The binder covers a surface on a tail fiber protein from Bacillota where a short helical stretch lies beside loops, mixing hydrophobic side chains, charged groups and exposed backbone. The binder is an antibody Fv. Its heavy- and light-chain residues carry the prefixes H: and L: and are numbered sequentially along each chain, while target residues have no prefix. All structures and binding outcomes here are computed from models of the complex, not measured.

Target sequence: MQNVGEIKLFAYDDVPCGYLECRGQKLEIVKYPKLYMMIGSKYGDCDERHFYLPNLSAEVPTGMRYCIAYMGEVPRINDEGEEK

Starting binder: VH: DVQLQESGPSLVKPSQTLSLTCSVTGDSITNDHWSWIRKFPGNRLEYMGYVSSRGRTLYNPSLKSRISITRDTSKNQYYLDLNSVTTEDTATYYCANLNRDYWGQGTLVTVSA VL: DIVLTQSPATLSVTPGNSVSLSCRASQSVDENLHWYQQKSHESPRLLIKFASERVSGIPSRFSGSGSGTDFTLSINSVETEDFGMYFCQQGYLFPYTFGGGTKLEIK

The two are predicted to dock like this:
């Protein structure tokens, strides 16, 4: 089971189950509560019901895609890596 | 070895605010996400909401206007405030982290005149 | 909210026999369905996560299956320590919700 919020590069056309392609899309918090738990409004301010994914589409090798896990285990946070 | 312990009053009068504390030992609360869950008479469980490692909250819409979850990182504690309680808020309250299967022992709060 | 309906409400079993507990969701939760045990005067304990993944330290007689809307917790050869309440919980859509529980009791 993958970690929520981890980003992987896939060489095939399909987006695997439990992942979303990182195209900067606006998501409903209630539909992606664990992902919101991890990334919040880091990739842009929105309203009380939504948040944004990162947009990595300009950085992807041809024919590949970056995808973020929205389902899986919630990782522990390292205190030294924590931003306040 | 993370442990959670609820504390607060066992009896609250209608219209008052129910206030509970969860004391966390064995880890910093800034390292994880923390929840309140309650169990009503008759074994119905309700997820009330969480506070994230960065202090963001998400509340069950059934409680949105009445619930507040806050924390004090210097004390390693997080809190539940539930305003304007009625007898229907009588339940056993748990502090919990479902992602880790952490639970406190639970504290029964009775709302009665 | 996603409603989880557990059946039966009570299941009486002689130790050594096998049982299955049902949880049905009001809409698909994919595999984001988890099973908890709660004994009298204790806090809940997670048994199975993501429909079928047994938690470390949980006896192999516990297993879970299903996806979408129909889920089963199976206990092969029930032991006396297994009696108590069992709850399913979905983590697919906020607010997270729990089933009404199945009481497993000695026959």
């Amino acid at each position: 089971m993958q970690n929520v919020g981890e980003i992987k590069l896939f060489a095939y056309d399909d987006v695997p189950c439990g992942y979303l392609e990182c195209r900067g899309q606006k998501l409903e918090i209630v539909k992606y509560p664990k992902l919101y738990m991890m990334i919040g409004s880091k990739y842009g301010d929105c309203d009380e019901r939504h948040f944004y994914l990162p947009n990595l589409s300009a950085e992807v090798p041809t024919g590949m895609r970056y995808c973020i896990a929205y389902m899986g285990e919630v990782p522990r946070i390292n205190d030294e890596g924590e931003e306040k | 070895d993370v442990q959670l312990q609820e504390s607060g009053p066992s009896l609250v009068k209608p219209s008052q605010t129910l206030s509970l504390t969860c004391s966390v030992t064995g880890d910093s609360i800034t390292n994880d996400h923390w929840s309140w869950i309650r169990k009503f008479p008759g074994n119905r469980l309700e997820y009330m909401g969480y506070v994230s490692s960065r202090g963001r909250t998400l509340y069950n819409p059934s409680l949105k206007s009445r619930i507040s979850i806050t924390r004090d990182t210097s004390k390693n504690q997080y809190y539940l405030d539930l305003n304007s309680v009625t007898t229907e808020d009588t339940a056993t309250y748990y502090c919990a982290n479902l992602n880790r299967d952490y639970w406190g022992q639970g504290t029964l709060v009775t709302v009665s005149a | 909210d996603i409603v989880l309906t557990q059946s039966p409400a009570t299941l009486s079993v002689t130790p050594g026999n096998s049982v299955s507990l049902s949880c049905r969701a009001s809409q698909s939760v994919d595999e984001n369905l988890h099973w908890y045990q709660q004994k009298s005067h204790e806090s809940p304990r997670l048994l199975i996560k993501f429909a079928s993944e047994r938690v470390s330290g949980i006896p192999s007689r516990f297993s879970g299956s299903g996806s979408g809307t129909d889920f089963t917790l199976s206990i092969n050869s029930v032991e006396t320590e297994d009696f108590g309440m069992y709850f399913c919980q979905q983590g697919y859509l906020f607010p997270y919700t729990f089933g009404g529980g199945t009481k497993l009791e000695i026959k």

Each step alters the baseline, the best design so far, and is compared with it.

The first step combines H:His33Asp and L:Leu93Val. The histidine rests against Met37, and the leucine against Val30 and Lys31. The binder's predicted grip is loosened, and the baseline stands. The variant cannot be placed reliably on the target. A carboxylate may suit the methionine poorly, but the two substitutions cannot be judged separately.

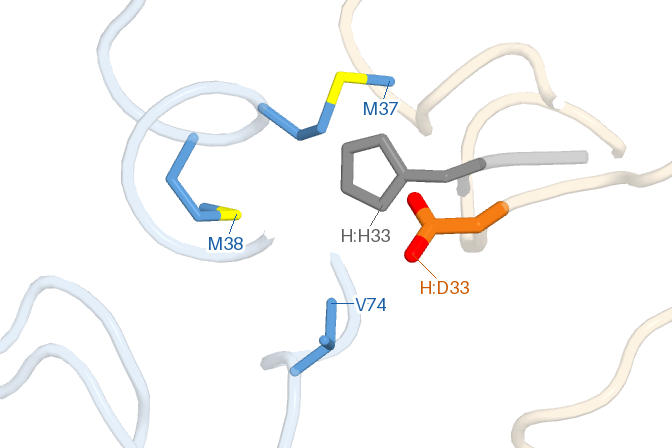
H:His33Asp near Met37, Met38 and Val74, with the old side chain in gray, the new one in orange and target residues in blue. The close-ups each come from a single predicted structure, whose polar contacts are dashed; the text goes by what most predictions agree on, which may be fewer bonds.

Next, L:Tyr96Phe removes the hydroxyl from a ring that lies against Pro33. This leaves a much stronger predicted binder, which becomes the baseline. The phenylalanine reaches Lys34 as well as Pro33, and H:Asn31 gains contact with Arg76. A wholly nonpolar ring probably fits here because it covers the proline without burying a polar group that needs a partner.

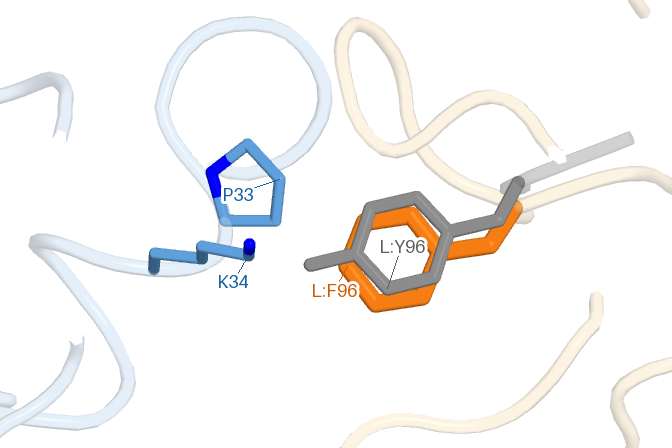
L:Tyr96Phe beside Pro33 and Lys34.

H:Ser52Leu enlarges a residue that only grazes Met37. Judged against the baseline, the variant's computed hold is far looser, and the serine stays. No dependable binding arrangement emerges, which suggests that there is too little room beside Met37 for a branched side chain.

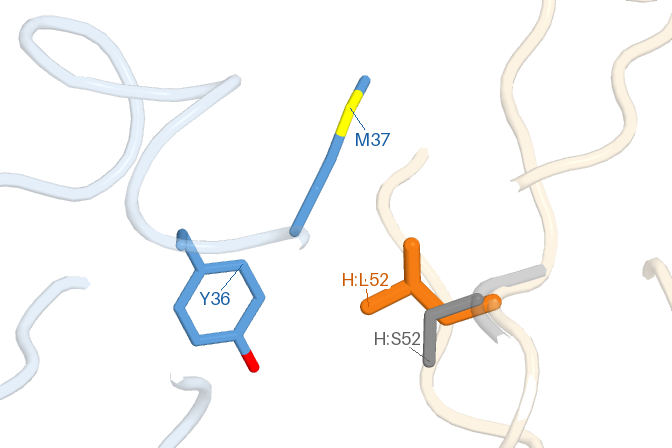
H:Ser52Leu near Tyr36 and Met37.

H:Arg56Asn replaces an arginine that hydrogen-bonds to the backbone of Tyr36 and Met37 and lies over Gly40. Once it is in place, the binder is predicted to bind more tightly, and the substitution is carried forward. The asparagine keeps the bond to Tyr36 and nestles against that residue. H:Tyr50 now bonds to the Met37 backbone, H:Ser52 closes on Met37, and H:Asn31 bonds to Asp79. These gains appear to outweigh the loss of the H:Ser53 contact with Ile77 and a salt bridge between H:Arg54 and Asp79. Removing the long, charged side chain may let its neighbors settle against the helix.

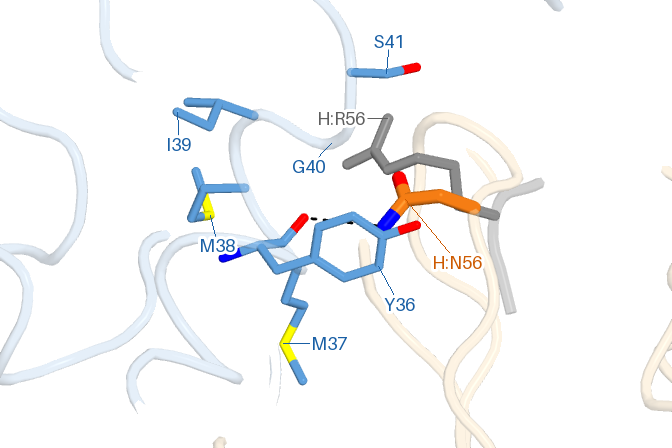
H:Arg56Asn beside the stretch from Tyr36 to Ser41.

H:Asn31Ser shortens a residue that touches Arg76, hydrogen-bonds to Asp79 and pairs backbone to backbone with Ile77. The result is probably a much worse binder, and it is set aside. The serine retains Arg76 and the backbone pairing but trades Asp79 for a further bond to Ile77. Elsewhere, contacts with Val74 appear, while H:Tyr50 and H:Arg100 lose their bonds to the Met37 and Pro75 backbone. The cost may lie in this wider shift more than in the serine itself.

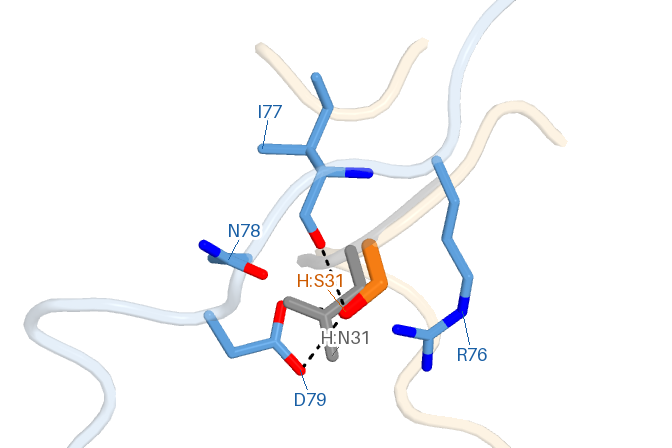
H:Asn31Ser beside Arg76, Ile77, Asn78 and Asp79.

The next step joins H:Ser53Ala, L:Glu31Asn and L:Tyr92Met. The serine skims Ile77, the glutamate has no lasting contact, and the tyrosine brushes Lys31 and Pro33. The modeled grip is tightened, and all three enter the baseline. The alanine sits against Ile77, the asparagine lightly meets Met1 and Met71, and the methionine remains as peripheral as the tyrosine was. L:Asp30 gains contact with Met71, while H:Asn31 loses its bond to Asp79. Lower polarity beside hydrophobic target residues could explain the gain, though no single substitution can be credited.

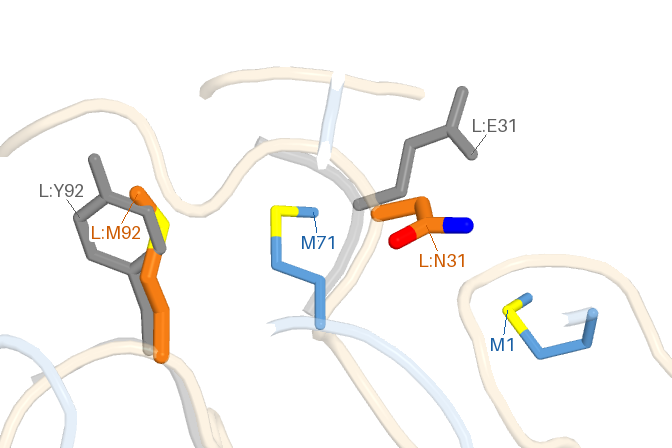
L:Tyr92Met and L:Glu31Asn, shown with Met1 and Met71.

H:Asp32Trp, H:Tyr50Asn and H:Ser52Gly are then made together. The aspartate grazes Arg76, the tyrosine and serine both lie against Met37, and the tyrosine also bonds to the backbone of Pro33 and Met37. The trio leaves a weaker predicted binder and is dropped. The tryptophan covers Pro75 and Arg76, and L:Phe96 reaches Met37, but the asparagine hardly meets Met37 and the glycine makes no steady contact. H:Arg100 also loses its hold on Val74, Pro75 and Arg76. The new packing seems a poor exchange for the lost backbone bonds.

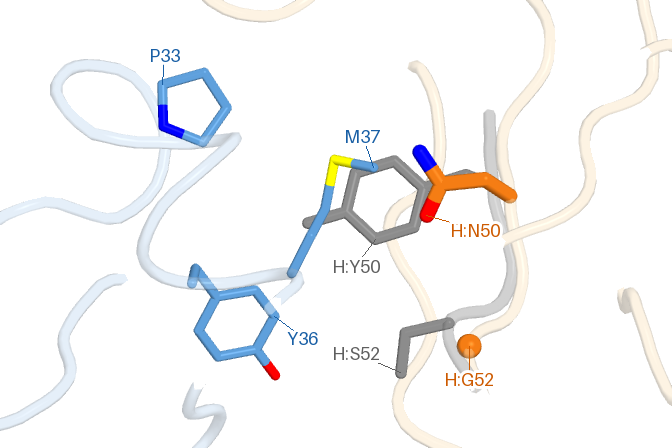
H:Tyr50Asn and H:Ser52Gly near Pro33, Tyr36 and Met37.

H:Asn31Ser is now tried on the current baseline, where the asparagine touches Arg76 and pairs with the Ile77 backbone. The variant's predicted hold is neither appreciably firmer nor looser, so the asparagine stays. The serine preserves the pairing, gives up Arg76 and bonds to Asp79. The same substitution thus fares differently in different surroundings, perhaps because this time it gains a bond to Asp79 where earlier it lost one.

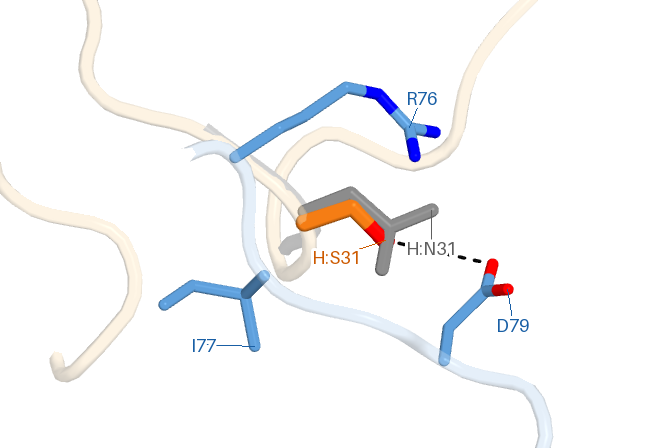
H:Asn31Ser with Arg76, Ile77 and Asp79.

L:Phe94Ala removes the ring from a residue that touches Val30 and Pro33 and forms a backbone-to-backbone hydrogen bond with Val30. With the alanine in place, the binder is expected to bind about as before, and the baseline is unchanged. All of these contacts survive, so the position apparently works through its main chain and the base of its side chain.

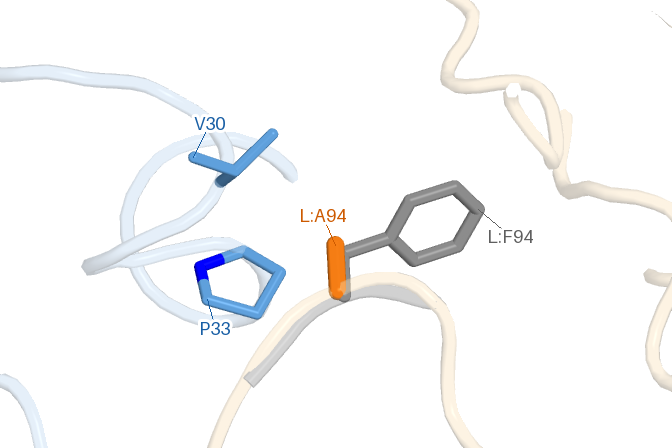
L:Phe94Ala beside Val30 and Pro33.

H:Asn99Arg, L:Lys49Arg and L:Phe96Val alter, respectively, a contact with Val74, a salt bridge with Glu73 and the ring against Pro33. The combination is probably a much worse binder and is not kept. The model finds no convincing placement for it. Crowding near Val74 and reduced cover over Pro33 are both plausible causes, but neither is isolated.

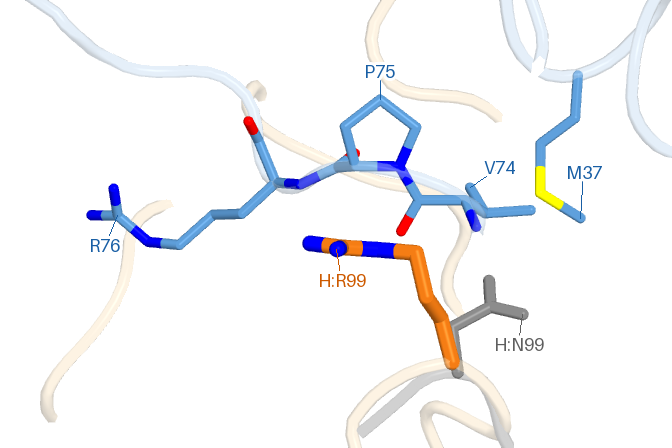
H:Asn99Arg with Met37, Val74, Pro75 and Arg76, the variant being laid onto the earlier design's pose.

The binder is next altered by L:Asn32Val and L:Gly91Asn. Both original residues lightly touch Lys34, and L:Asn32 also brushes Met71. The computed grip stays about as it was, and the baseline is retained. The valine is still marginal, while the new asparagine lies against Lys34 and hydrogen-bonds to it. Such a bond may gain little because it replaces bonds to water.

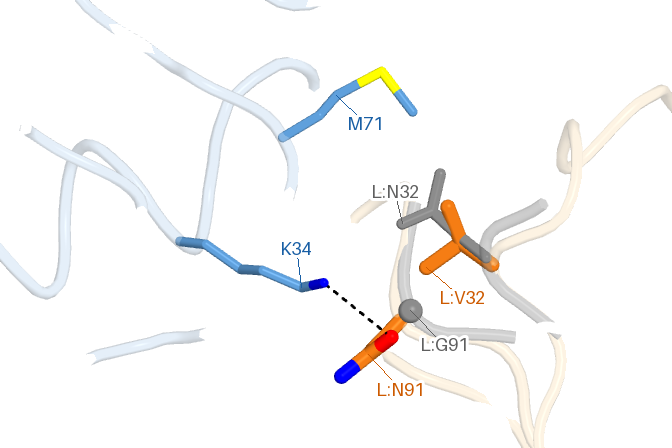
L:Asn32Val and L:Gly91Asn near Lys34 and Met71.

H:Leu58Thr changes a residue that rests on Ile29 and Pro33. It leaves a far weaker predicted binder, so the leucine remains. The threonine only skims Ile29 and Tyr36. H:Tyr50 loses its bonds to the Pro33 and Met37 backbone, and H:Asn31 loses Arg76. The longer, nonpolar leucine probably both covers this hydrophobic patch and holds H:Tyr50 in register.

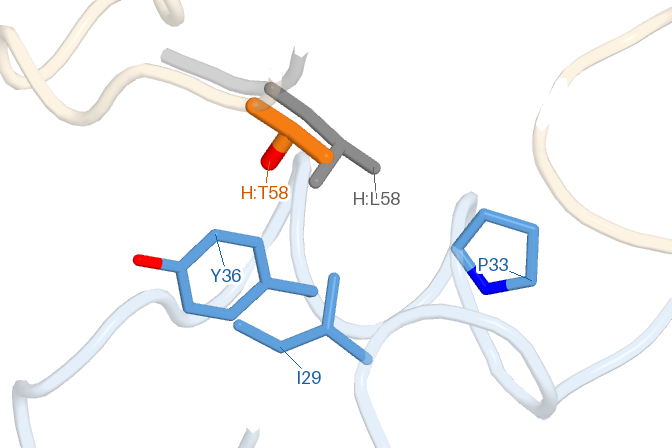
H:Leu58Thr near Ile29, Pro33 and Tyr36.

H:Asn31Ile and H:His33Leu put aliphatic side chains in place of the asparagine at Arg76 and Ile77 and the histidine at Met37. Against the baseline, the modeled hold is far looser, and the pair is discarded. There is no trustworthy complex from which to read a cause. Both variants that replace H:His33 lose a defined placement, which hints that its flat, polar ring matters, although each carries another substitution.

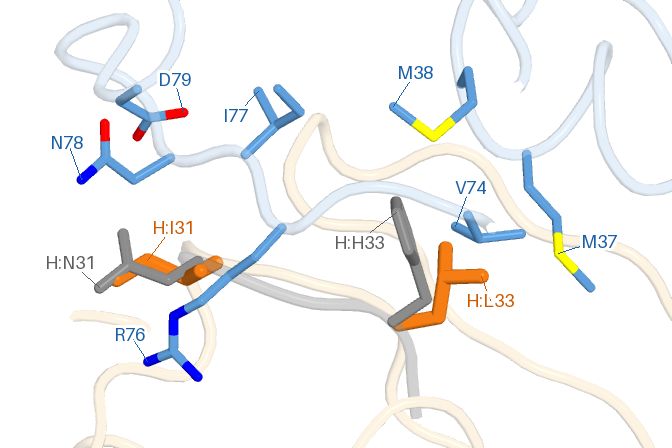
H:Asn31Ile and H:His33Leu with Met37, Met38, Val74 and the loop from Arg76 to Asp79.

H:Arg100Phe is paired with L:Leu93Ile. The arginine bonds to the backbone of Val74 and Pro75 and lies along Arg76, while the leucine touches Lys31. Once both are made, the binder is predicted to bind much more loosely, and neither is kept. The isoleucine still meets Lys31, but the phenylalanine finds no steady partner. H:Asp32 forms a salt bridge with Arg76 and H:His33 engages Val74 and Pro75, yet H:Asn31, H:Tyr50 and H:Asn56 each lose contact. The likelier culprit is the phenylalanine, whose ring cannot donate hydrogen bonds to backbone carbonyls.

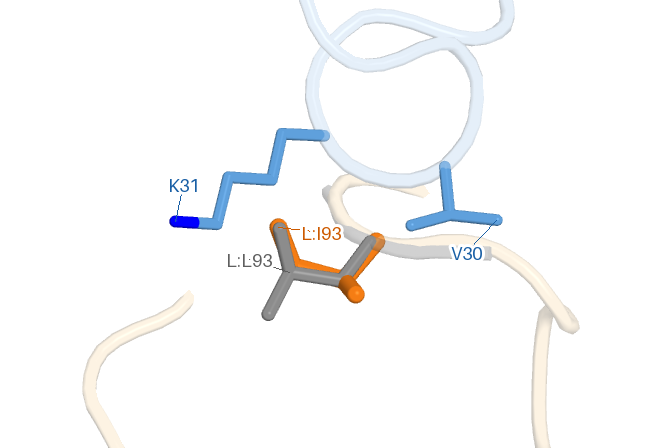
L:Leu93Ile beside Val30 and Lys31.

L:Phe96Ala cuts the ring against Pro33 down to a methyl group. This is probably a much worse binder, and the phenylalanine stays. The alanine no longer reaches the target consistently, H:Tyr50 loses its backbone bonds, and H:Ser52 parts from Met37. Unlike the ring at L:94, this one seems to support the surrounding interface.

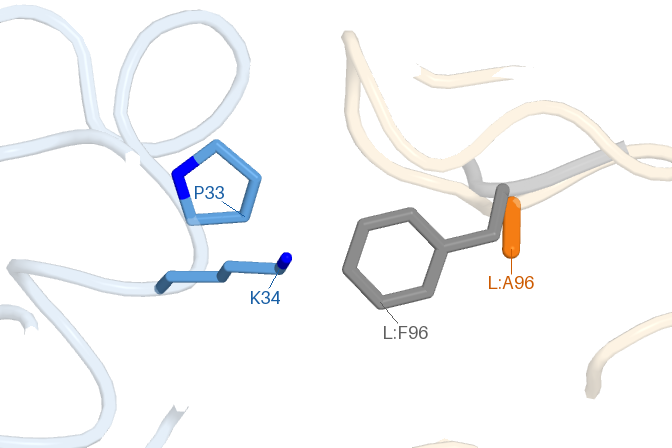
L:Phe96Ala near Pro33 and Lys34.

H:Asn56Tyr and L:Asp30Phe introduce aromatic rings where the asparagine lies against Tyr36 and bonds to its backbone, and where the aspartate touches Met71. The predicted grip is tightened, and both join the baseline. The tyrosine gives up the hydrogen bond but spreads over Tyr36, Gly40 and Ser41, and the phenylalanine lies against Met71. L:Met92 also reaches Met71, and L:Phe96 regains Lys34. Broader nonpolar contact is the likely benefit, though its division between the two substitutions is unknown.

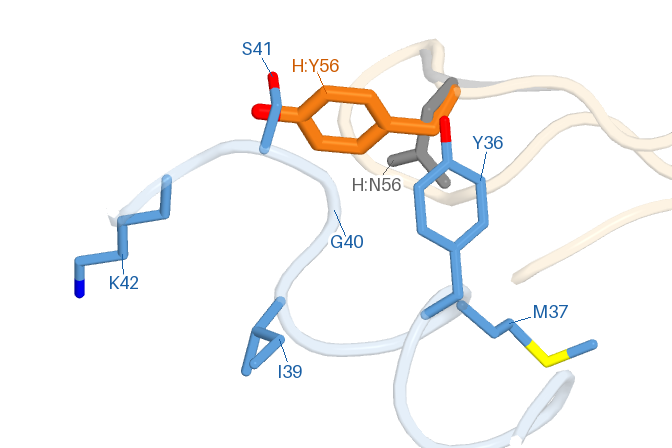
H:Asn56Tyr beside Tyr36, Met37 and the stretch from Ile39 to Lys42.

This design is the best overall, with a confidently modeled interface and predicted binding far better than at the start. It carries H:Ser53Ala, H:Arg56Tyr, L:Asp30Phe, L:Glu31Asn, L:Tyr92Met and L:Tyr96Phe.

Final binder: VH: DVQLQESGPSLVKPSQTLSLTCSVTGDSITNDHWSWIRKFPGNRLEYMGYVSARGYTLYNPSLKSRISITRDTSKNQYYLDLNSVTTEDTATYYCANLNRDYWGQGTLVTVSA VL: DIVLTQSPATLSVTPGNSVSLSCRASQSVFNNLHWYQQKSHESPRLLIKFASERVSGIPSRFSGSGSGTDFTLSINSVETEDFGMYFCQQGMLFPFTFGGGTKLEIK

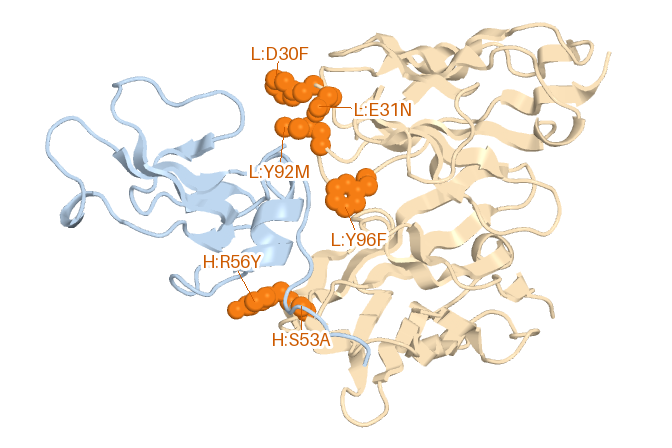
The whole final complex, with the target in pale blue, the binder in pale orange and side chains that differ from the start as orange spheres.

For this target, the predictions favor nonpolar cover over Ile29 and Pro33, from a leucine at H:58 and a phenylalanine at L:96, together with hydrogen bonds to exposed backbone. H:Tyr50 supplies these at Pro33 and Met37, and H:Arg100 at Val74 and Pro75. The main chains of H:31 and L:94 pair with Ile77 and Val30, and L:94 needs no large side chain to do so. Around Met37, the best designs keep histidine at H:33 and a small serine at H:52. Toward the edges, the predictions favor an uncharged residue at H:56 and, on the evidence of combined substitutions, alanine beside Ile77 and hydrophobic side chains around Met71. They argue against adding bulk at H:52, shrinking H:58 or L:96, and trading away the backbone bonds of H:Tyr50 or H:Arg100 for new contacts elsewhere.